Editing a nanobody against a clostridial DUF4397 protein

The target was a DUF4397 domain-containing protein from Clostridia: MFGNECCQQIVSILTDNGVVNFIISPNTYVVNEKRLRRGMNVAAFYDVNLPVPLIYPPQYQAVIITEKRPQENVMVDYFNNRLEAVNNSLKLNVGRGTDVVTPNGQRFTCNLRNRLLIVFYGATTRSIPPQTTPDKIIVMC

The starting binder was a nanobody, numbered sequentially along its chain: EVQLVESGGGLVQAGESLRLSCAASGSTISNSPGGWYRQPPGKQREGVAAITARGSTQYAESVKGRFAISKANAKNTVYLQMNSLRPEDTAVYYCKVPIGYGIYWGQGTQVTVSS

Co-folded model of the target and the binder:
Amino acid sequence: MFGNECCQQIVSILTDNGVVNFIISPNTYVVNEKRLRRGMNVAAFYDVNLPVPLIYPPQYQAVIITEKRPQENVMVDYFNNRLEAVNNSLKLNVGRGTDVVTPNGQRFTCNLRNRLLIVFYGATTRSIPPQTTPDKIIVMC
Amino acid sequence: EVQLVESGGGLVQAGESLRLSCAASGSTISNSPGGWYRQPPGKQREGVAAITARGSTQYAESVKGRFAISKANAKNTVYLQMNSLRPEDTAVYYCKVPIGYGIYWGQGTQVTVSS
Repeated sequence: MFGNECCQQIVSILTDNGVVNFIISPNTYVVNEKRLRRGMNVAAFYDVNLPVPLIYPPQYQAVIITEKRPQENVMVDYFNNRLEAVNNSLKLNVGRGTDVVTPNGQRFTCNLRNRLLIVFYGATTRSIPPQTTPDKIIVMC
Repeated sequence: EVQLVESGGGLVQAGESLRLSCAASGSTISNSPGGWYRQPPGKQREGVAAITARGSTQYAESVKGRFAISKANAKNTVYLQMNSLRPEDTAVYYCKVPIGYGIYWGQGTQVTVSS
């Protein structure tokens, strides 16, 4: 059962591994304030340190959700002082063309190290870790 | 390629114990939560136990005090210790681990508890 029904919505996401439900609340960051609709490709993220209900299909409290273009990759993680993701998966080489903003779209000009970042990227190198010059970074201060 | 492989199921008598293992390959699970679900015969899959990335545990009411979930990061494995088994615990048990963008499930391991 849902909490405050009027202030929360459930989005069912079809993945390769079955259906997963995400609760969208006023605390969820929906990138670009996009109104979510059926058939949209999305990436949804939750806090792995918080307990989840023991129900099926699995249900998570969405922290971040964004539309995802077909050839676009989206990652959310803390990036360390070398701009490497904690989960071992990506190193950032931030370029002049990288759009670096805060969630309200304002330019971010400070140091990206040791911050939670939403990273939109395409190609990576074949190195370990893979490296990318992202198209966009949203800095979650 | 991320894979989860469950093991440790089998046929046991009521009151006995089993330990299920869910070994992950293709990625580390040290920063991942873990969970166990089960599907009893003819019924919908249901949650059994979960562990957060930092080790906090939750249990379905029907298994509290009998089952214990744990995660051994050095072995890249999630466990379910099942004690005092009952016939109603008979089910296919599935491991679930969210890793990166994906939510991964094992193929399932059968647990059968006879009276």

All structures and outcomes here were computed, and none was confirmed by experiment.

When the first trial edited the binder by p.Asn31Phe, p.Ala50Trp, p.Ala53Trp and p.Tyr101Ile, it was predicted to bind less strongly, and the starting design remained the current lead. Binder Asn31 had hydrogen-bonded to target Asn87, binder Ala53 had paired backbones with target Val48, and binder Tyr101 had rested on target Phe45 and Val74. The variant could not be placed reliably, so crowding by three new aromatic side chains was only a possible cause.

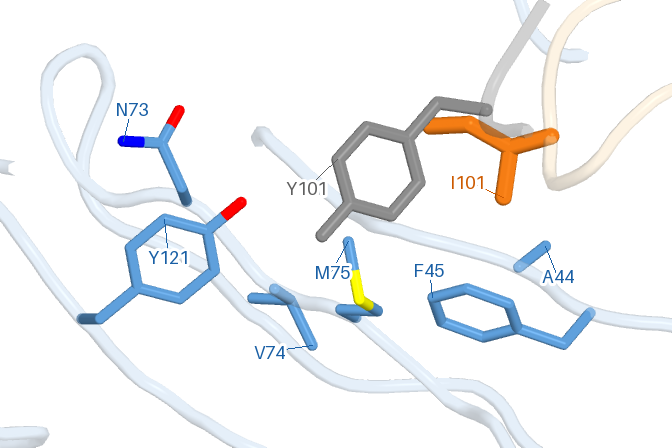
The edit p.Tyr101Ile, old side chain gray and new orange, near target Phe45 and Val74 in blue. Throughout, dashed lines are the polar contacts of just the one model drawn; a bond that most other predictions lack is treated as absent in the text.

Relative to the current lead, p.Tyr101Glu made the predicted interaction stronger and was kept. This CDR3 position gave up its aromatic packing and a hydrogen bond to the backbone of target Val74 for a salt bridge with target Lys68. Pairing opposite charges may have helped, as may a new backbone hydrogen bond from binder Arg54 to target Asn49.

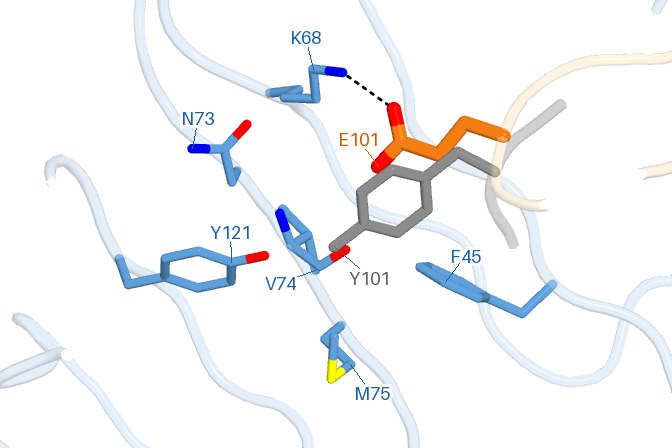
The edit p.Tyr101Glu with target Phe45, Lys68 and Val74.

The computed affinity of the variant with p.Pro33Ala, p.Glu101Phe and p.Ile103Leu came out far behind, and it was dropped. The edits removed the salt-bridging carboxylate and altered two nonpolar contacts, binder Pro33 on target Val48 and binder Ile103 on target Val20 and Tyr60. No trustworthy complex emerged to show which change mattered.

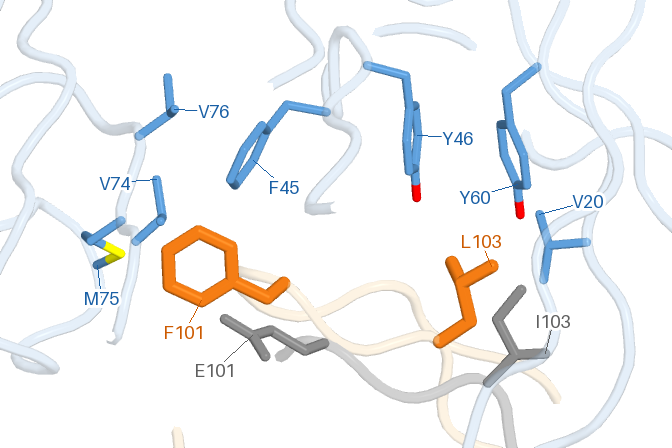
The edits p.Glu101Phe and p.Ile103Leu with target Val20, Phe45 and Tyr60.

In the presence of p.Ser30Arg, p.Ala50Gln, p.Arg54Lys and p.Tyr59Asn, modelled binding appeared enhanced, and all four were carried forward. In CDR2, binder Ala50 had only grazed target Leu54. The longer glutamine lay against target Pro51, Val52 and Leu54 and hydrogen-bonded to the Val52 backbone, showing how a polar side chain can suit a nonpolar loop. The other three positions kept much the same roles, making binder Gln50 the likeliest contributor, though it was not isolated. The gain came despite the loss of binder Glu101's salt bridge and of hydrogen bonds from binder Tyr37 and Gln58.

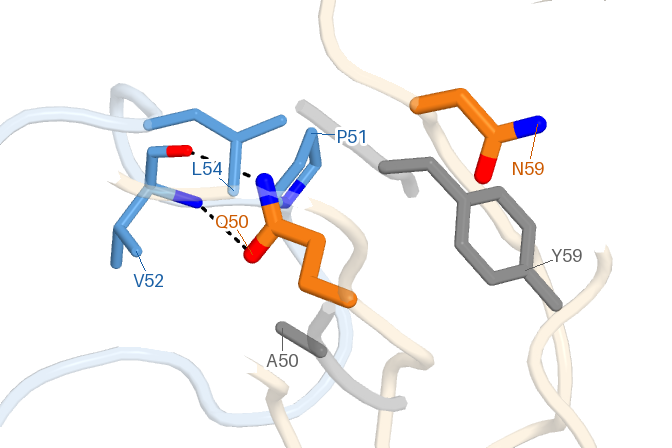
The edits p.Ala50Gln and p.Tyr59Asn with target Pro51, Val52 and Leu54.

Per the model, p.Asn31Tyr, p.Thr52Ser and p.Ala53Leu together greatly impaired recognition and were discarded. Binder Thr52 had lain along target Asn49, Leu50 and Pro51, next to the backbone pairing made by binder Ala53. Removing a methyl group and adding bulk beside it might have spoiled this close fit, but the variant's placement was too uncertain to tell.

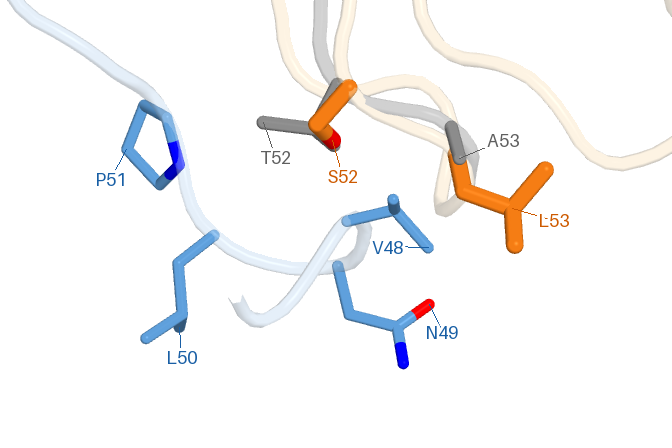
The edits p.Thr52Ser and p.Ala53Leu with target Val48 through Pro51.

Against the current lead, the variant with p.Gln50Arg, p.Asn59Ser and p.Pro98Leu lost heavily on predicted affinity and was set aside. Binder Asn59 and Pro98 had made only marginal contacts, so suspicion fell on replacing the well-fitted Gln50 with a longer, charged residue. There was no dependable structure to check this against.

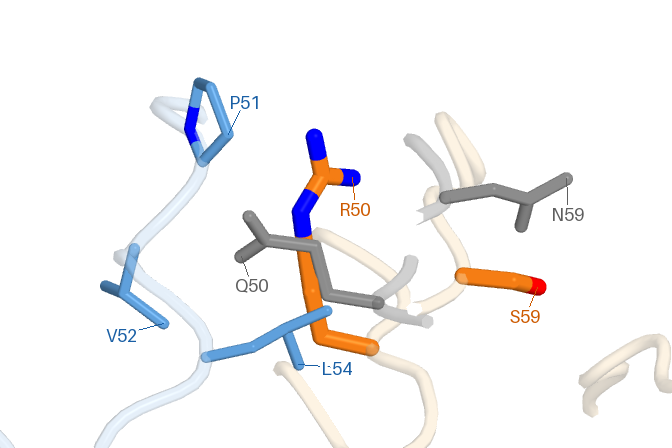
The edits p.Gln50Arg and p.Asn59Ser with target Pro51, Val52 and Leu54.

Edited by p.Pro98Asp, the binder was expected to bind more strongly and became the current lead. The CDR3 proline had scarcely reached target Tyr46 and Tyr60, whereas aspartate hydrogen-bonded to both. Tyrosine hydroxyls are good donors to a carboxylate, and with no other contact changing, these bonds probably explained the gain.

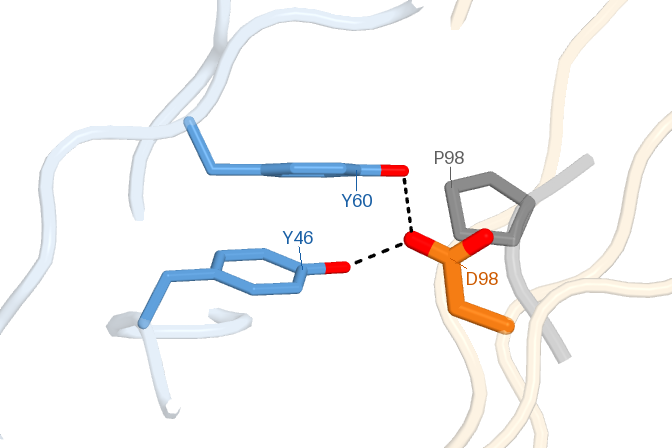
The edit p.Pro98Asp with target Tyr46 and Tyr60.

Relative to the current lead, p.Gly100Thr made the computed interaction neither stronger nor weaker, so glycine stayed. This CDR3 position traded a glancing contact with target Asn88 for one with target Met75, apparently giving the added side chain little to do.

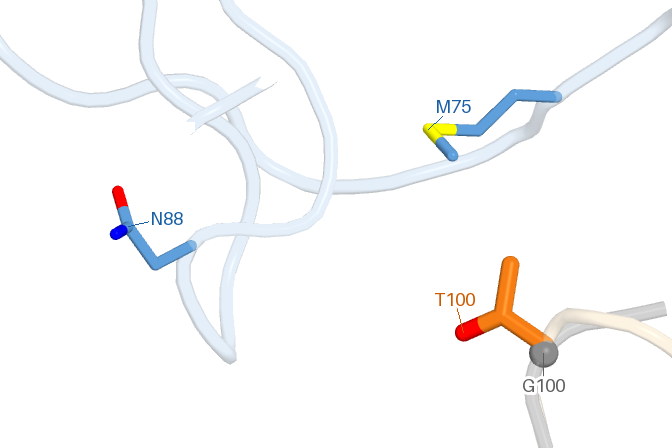
The edit p.Gly100Thr with target Met75 and Asn88.

The predicted affinity of the variant with p.Pro33Ala, p.Gln50Ala and p.Ala53Ser came out behind, and the current lead stood. Binder Ala33 still met target Val48, and binder Ser53 kept the backbone pairing while adding a hydrogen bond to target Asn49. Binder Ala50, however, lost the glutamine's packing and its bond to target Val52. This again suggested that Gln50 mattered, although binder Thr52 and Lys54 also lost contacts.

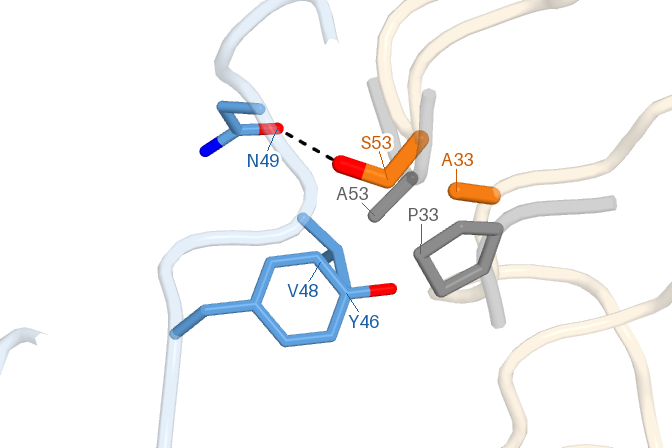
The edits p.Ala53Ser and p.Pro33Ala with target Tyr46, Val48 and Asn49.

In the presence of p.Asn59Asp, modelled binding appeared unaffected, and the edit was not kept. Amide and acid alike only brushed target Leu54, so the added charge presumably lay too far out to matter.

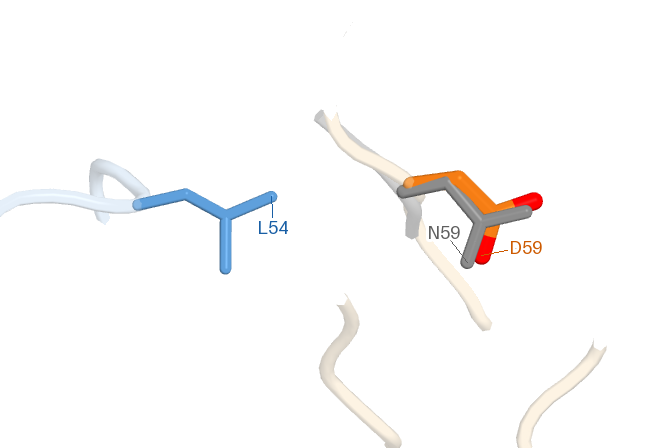
The edit p.Asn59Asp with target Leu54.

Per the model, p.Gln50Asn, p.Thr52Phe, p.Lys96Phe and p.Ile103Val severely impaired recognition, and none was retained. They shortened two packing side chains, put a large ring where binder Thr52 met the target loop, and removed the amine through which binder Lys96 hydrogen-bonded to target Tyr60. Any of these could have hurt, and the complex could not be modelled with confidence.

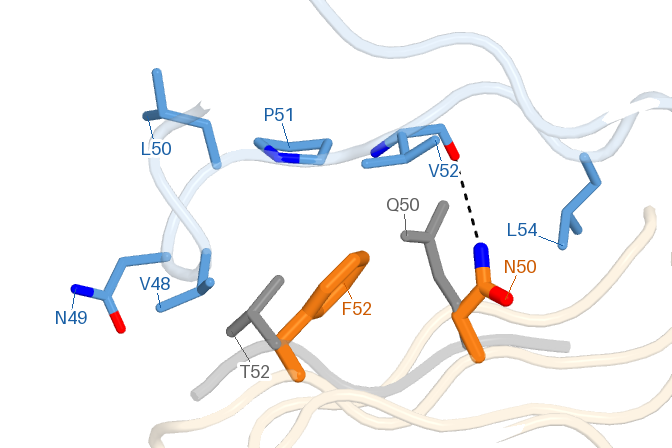
The edits p.Thr52Phe and p.Gln50Asn with target Val48 through Val52 and Leu54.

Against the current lead, the p.Glu101Val variant roughly tied on predicted affinity, so glutamate stayed. Already without its salt bridge, binder Glu101 only skimmed target Val74, while valine settled against target Phe45. That nonpolar contact brought no clear benefit, suggesting that this position now contributed little.

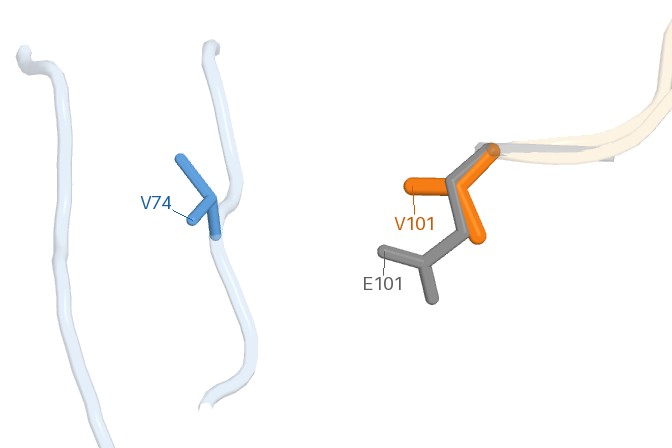
The edit p.Glu101Val with target Val74.

When edited by p.Pro33Lys, the binder was predicted to bind less strongly, and proline was retained. Lysine preserved this CDR1 position's contact with target Val48, reached target Val52 and hydrogen-bonded to the backbone of target Leu50. These added contacts did not explain the loss. Burying a charge among nonpolar residues, or giving up proline's rigidity, may have outweighed them.

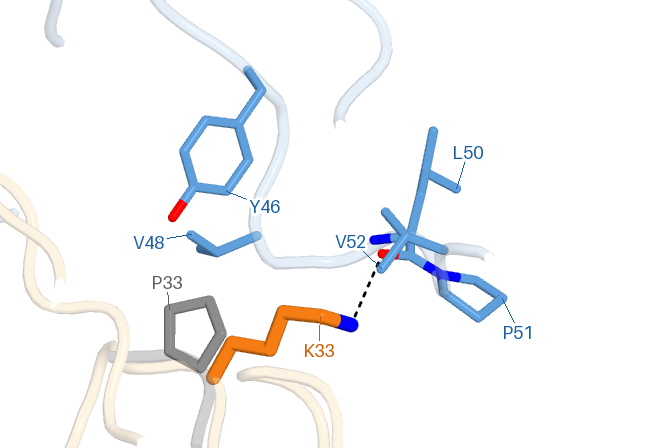
The edit p.Pro33Lys with target Val48, Leu50 and Val52.

Relative to the current lead, p.Lys54Thr, p.Gly100Pro and p.Tyr104Arg made the modelled interaction stronger, and all three were adopted. Binder Pro100 sat against target Asn88 and binder Arg104 against target Asn17, where their predecessors had hardly made contact. Binder Thr54 stayed on target Asn49, though backbone hydrogen bonds were lost there and at binder Ile103. Binder Asp98 also gained packing against target Tyr60. Proline may have steadied CDR3, but no single edit could be credited.

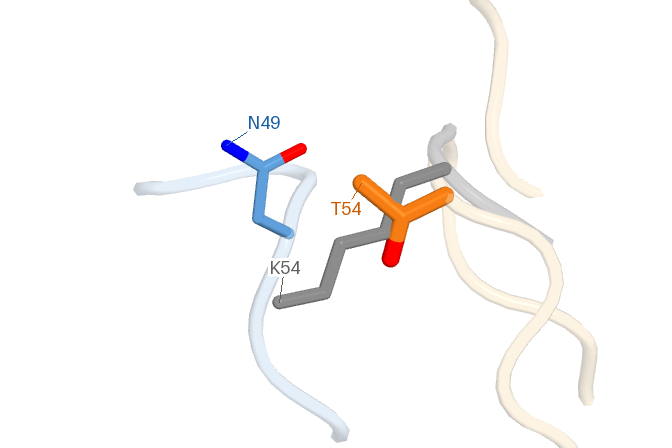
The edit p.Lys54Thr with target Asn49.

The computed affinity of the variant with p.Asn31Lys, p.Thr54Ser, p.Lys96Asn and p.Arg104Lys came out far behind, and it was rejected. The short binder Asn96 made no lasting contact, and target Tyr60 lost its hydrogen bonds to both binder positions 96 and 98. Disruption of this polar cluster was a plausible cause, but the bonds from binder position 31 to target Asn87 and from binder Gln50 to target Val52 vanished too.

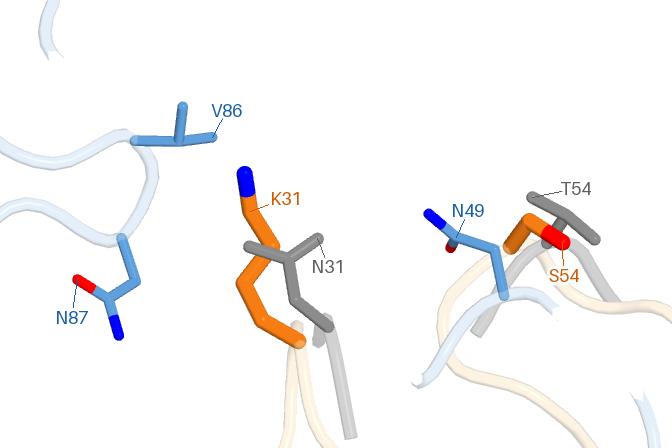
The edits p.Asn31Lys and p.Thr54Ser with target Asn49 and Asn87.

In the presence of p.Asp98Phe, predicted binding appeared greatly diminished, so aspartate stayed. Phenylalanine still pressed against target Tyr46 and Tyr60 but could not hydrogen-bond to them, and binder Pro100 lost its packing with target Asn88. This single edit suggested that the tyrosines needed a small polar partner more than another ring.

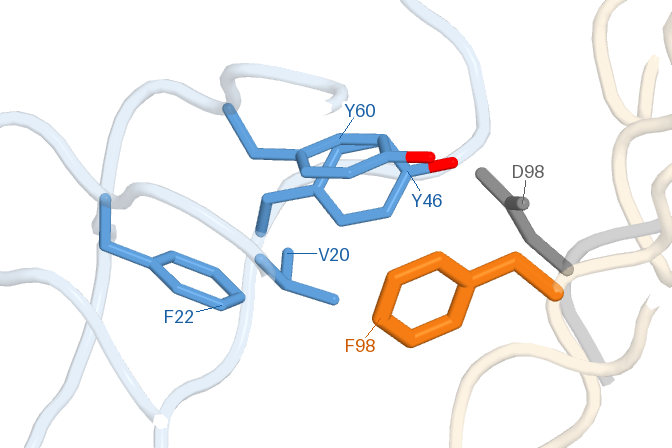
The edit p.Asp98Phe with target Val20, Phe22, Tyr46 and Tyr60.

Per the model, p.Pro33Glu, p.Thr52Arg, p.Gln58Asp and p.Pro100Ile sharply impaired recognition, leaving the current lead unchanged. All four positions went from packing to faint contact, binder Gln50 lost much of its packing, and binder Ala53 lost its backbone bond to target Val48. Three new charges beside a largely nonpolar loop may have loosened the fit, though their effects were not separated.

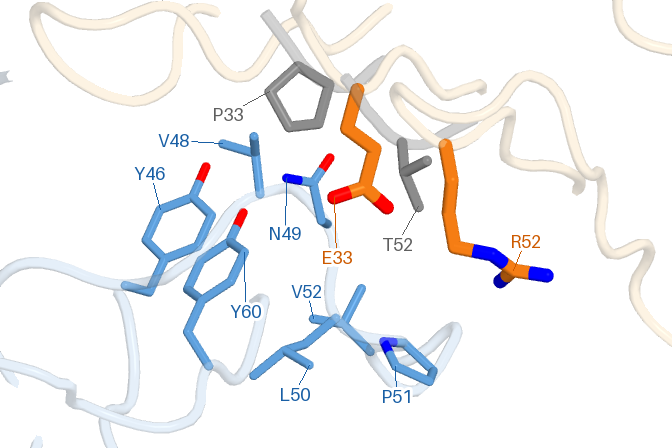
The edits p.Thr52Arg and p.Pro33Glu with target Val48 through Val52 and Tyr60.

The best design overall carried p.Ser30Arg, p.Ala50Gln, p.Arg54Thr, p.Tyr59Asn, p.Pro98Asp, p.Gly100Pro, p.Tyr101Glu and p.Tyr104Arg. Its interface was modelled with confidence, and it was predicted to bind far better than the starting nanobody.

Its sequence was: EVQLVESGGGLVQAGESLRLSCAASGSTIRNSPGGWYRQPPGKQREGVAQITATGSTQNAESVKGRFAISKANAKNTVYLQMNSLRPEDTAVYYCKVDIPEGIRWGQGTQVTVSS

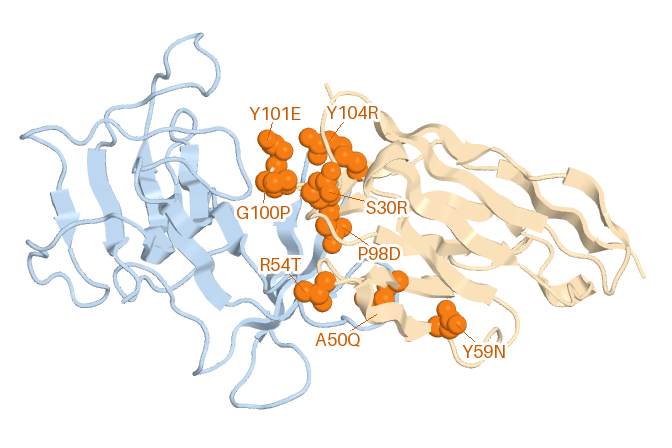
The whole final complex, target pale blue and binder pale orange, with side chains that differ from the start as orange spheres.

The predictions favored a binder that engaged two parts of this target. At target Tyr46 and Tyr60, they favored hydrogen-bonding partners from CDR3, most clearly aspartate at binder position 98, supported by lysine at 96. Along the target loop from Val48 to Pro58, they favored close packing and bonds to the backbone. The binder supplied these through Pro33, a glutamine at 50, compact residues at 52 and 53, and the unedited framework residues Tyr37, Arg45 and Trp105 around target Tyr56. Binder Thr54, Pro100 and Arg104 were favored as a group, while positions 59 and 101 tolerated some change. The predictions argued against phenylalanine at binder position 98 and lysine at 33 and, on the weaker evidence of combined edits, against replacing Gln50 or Lys96 or adding bulk at 52 and 53.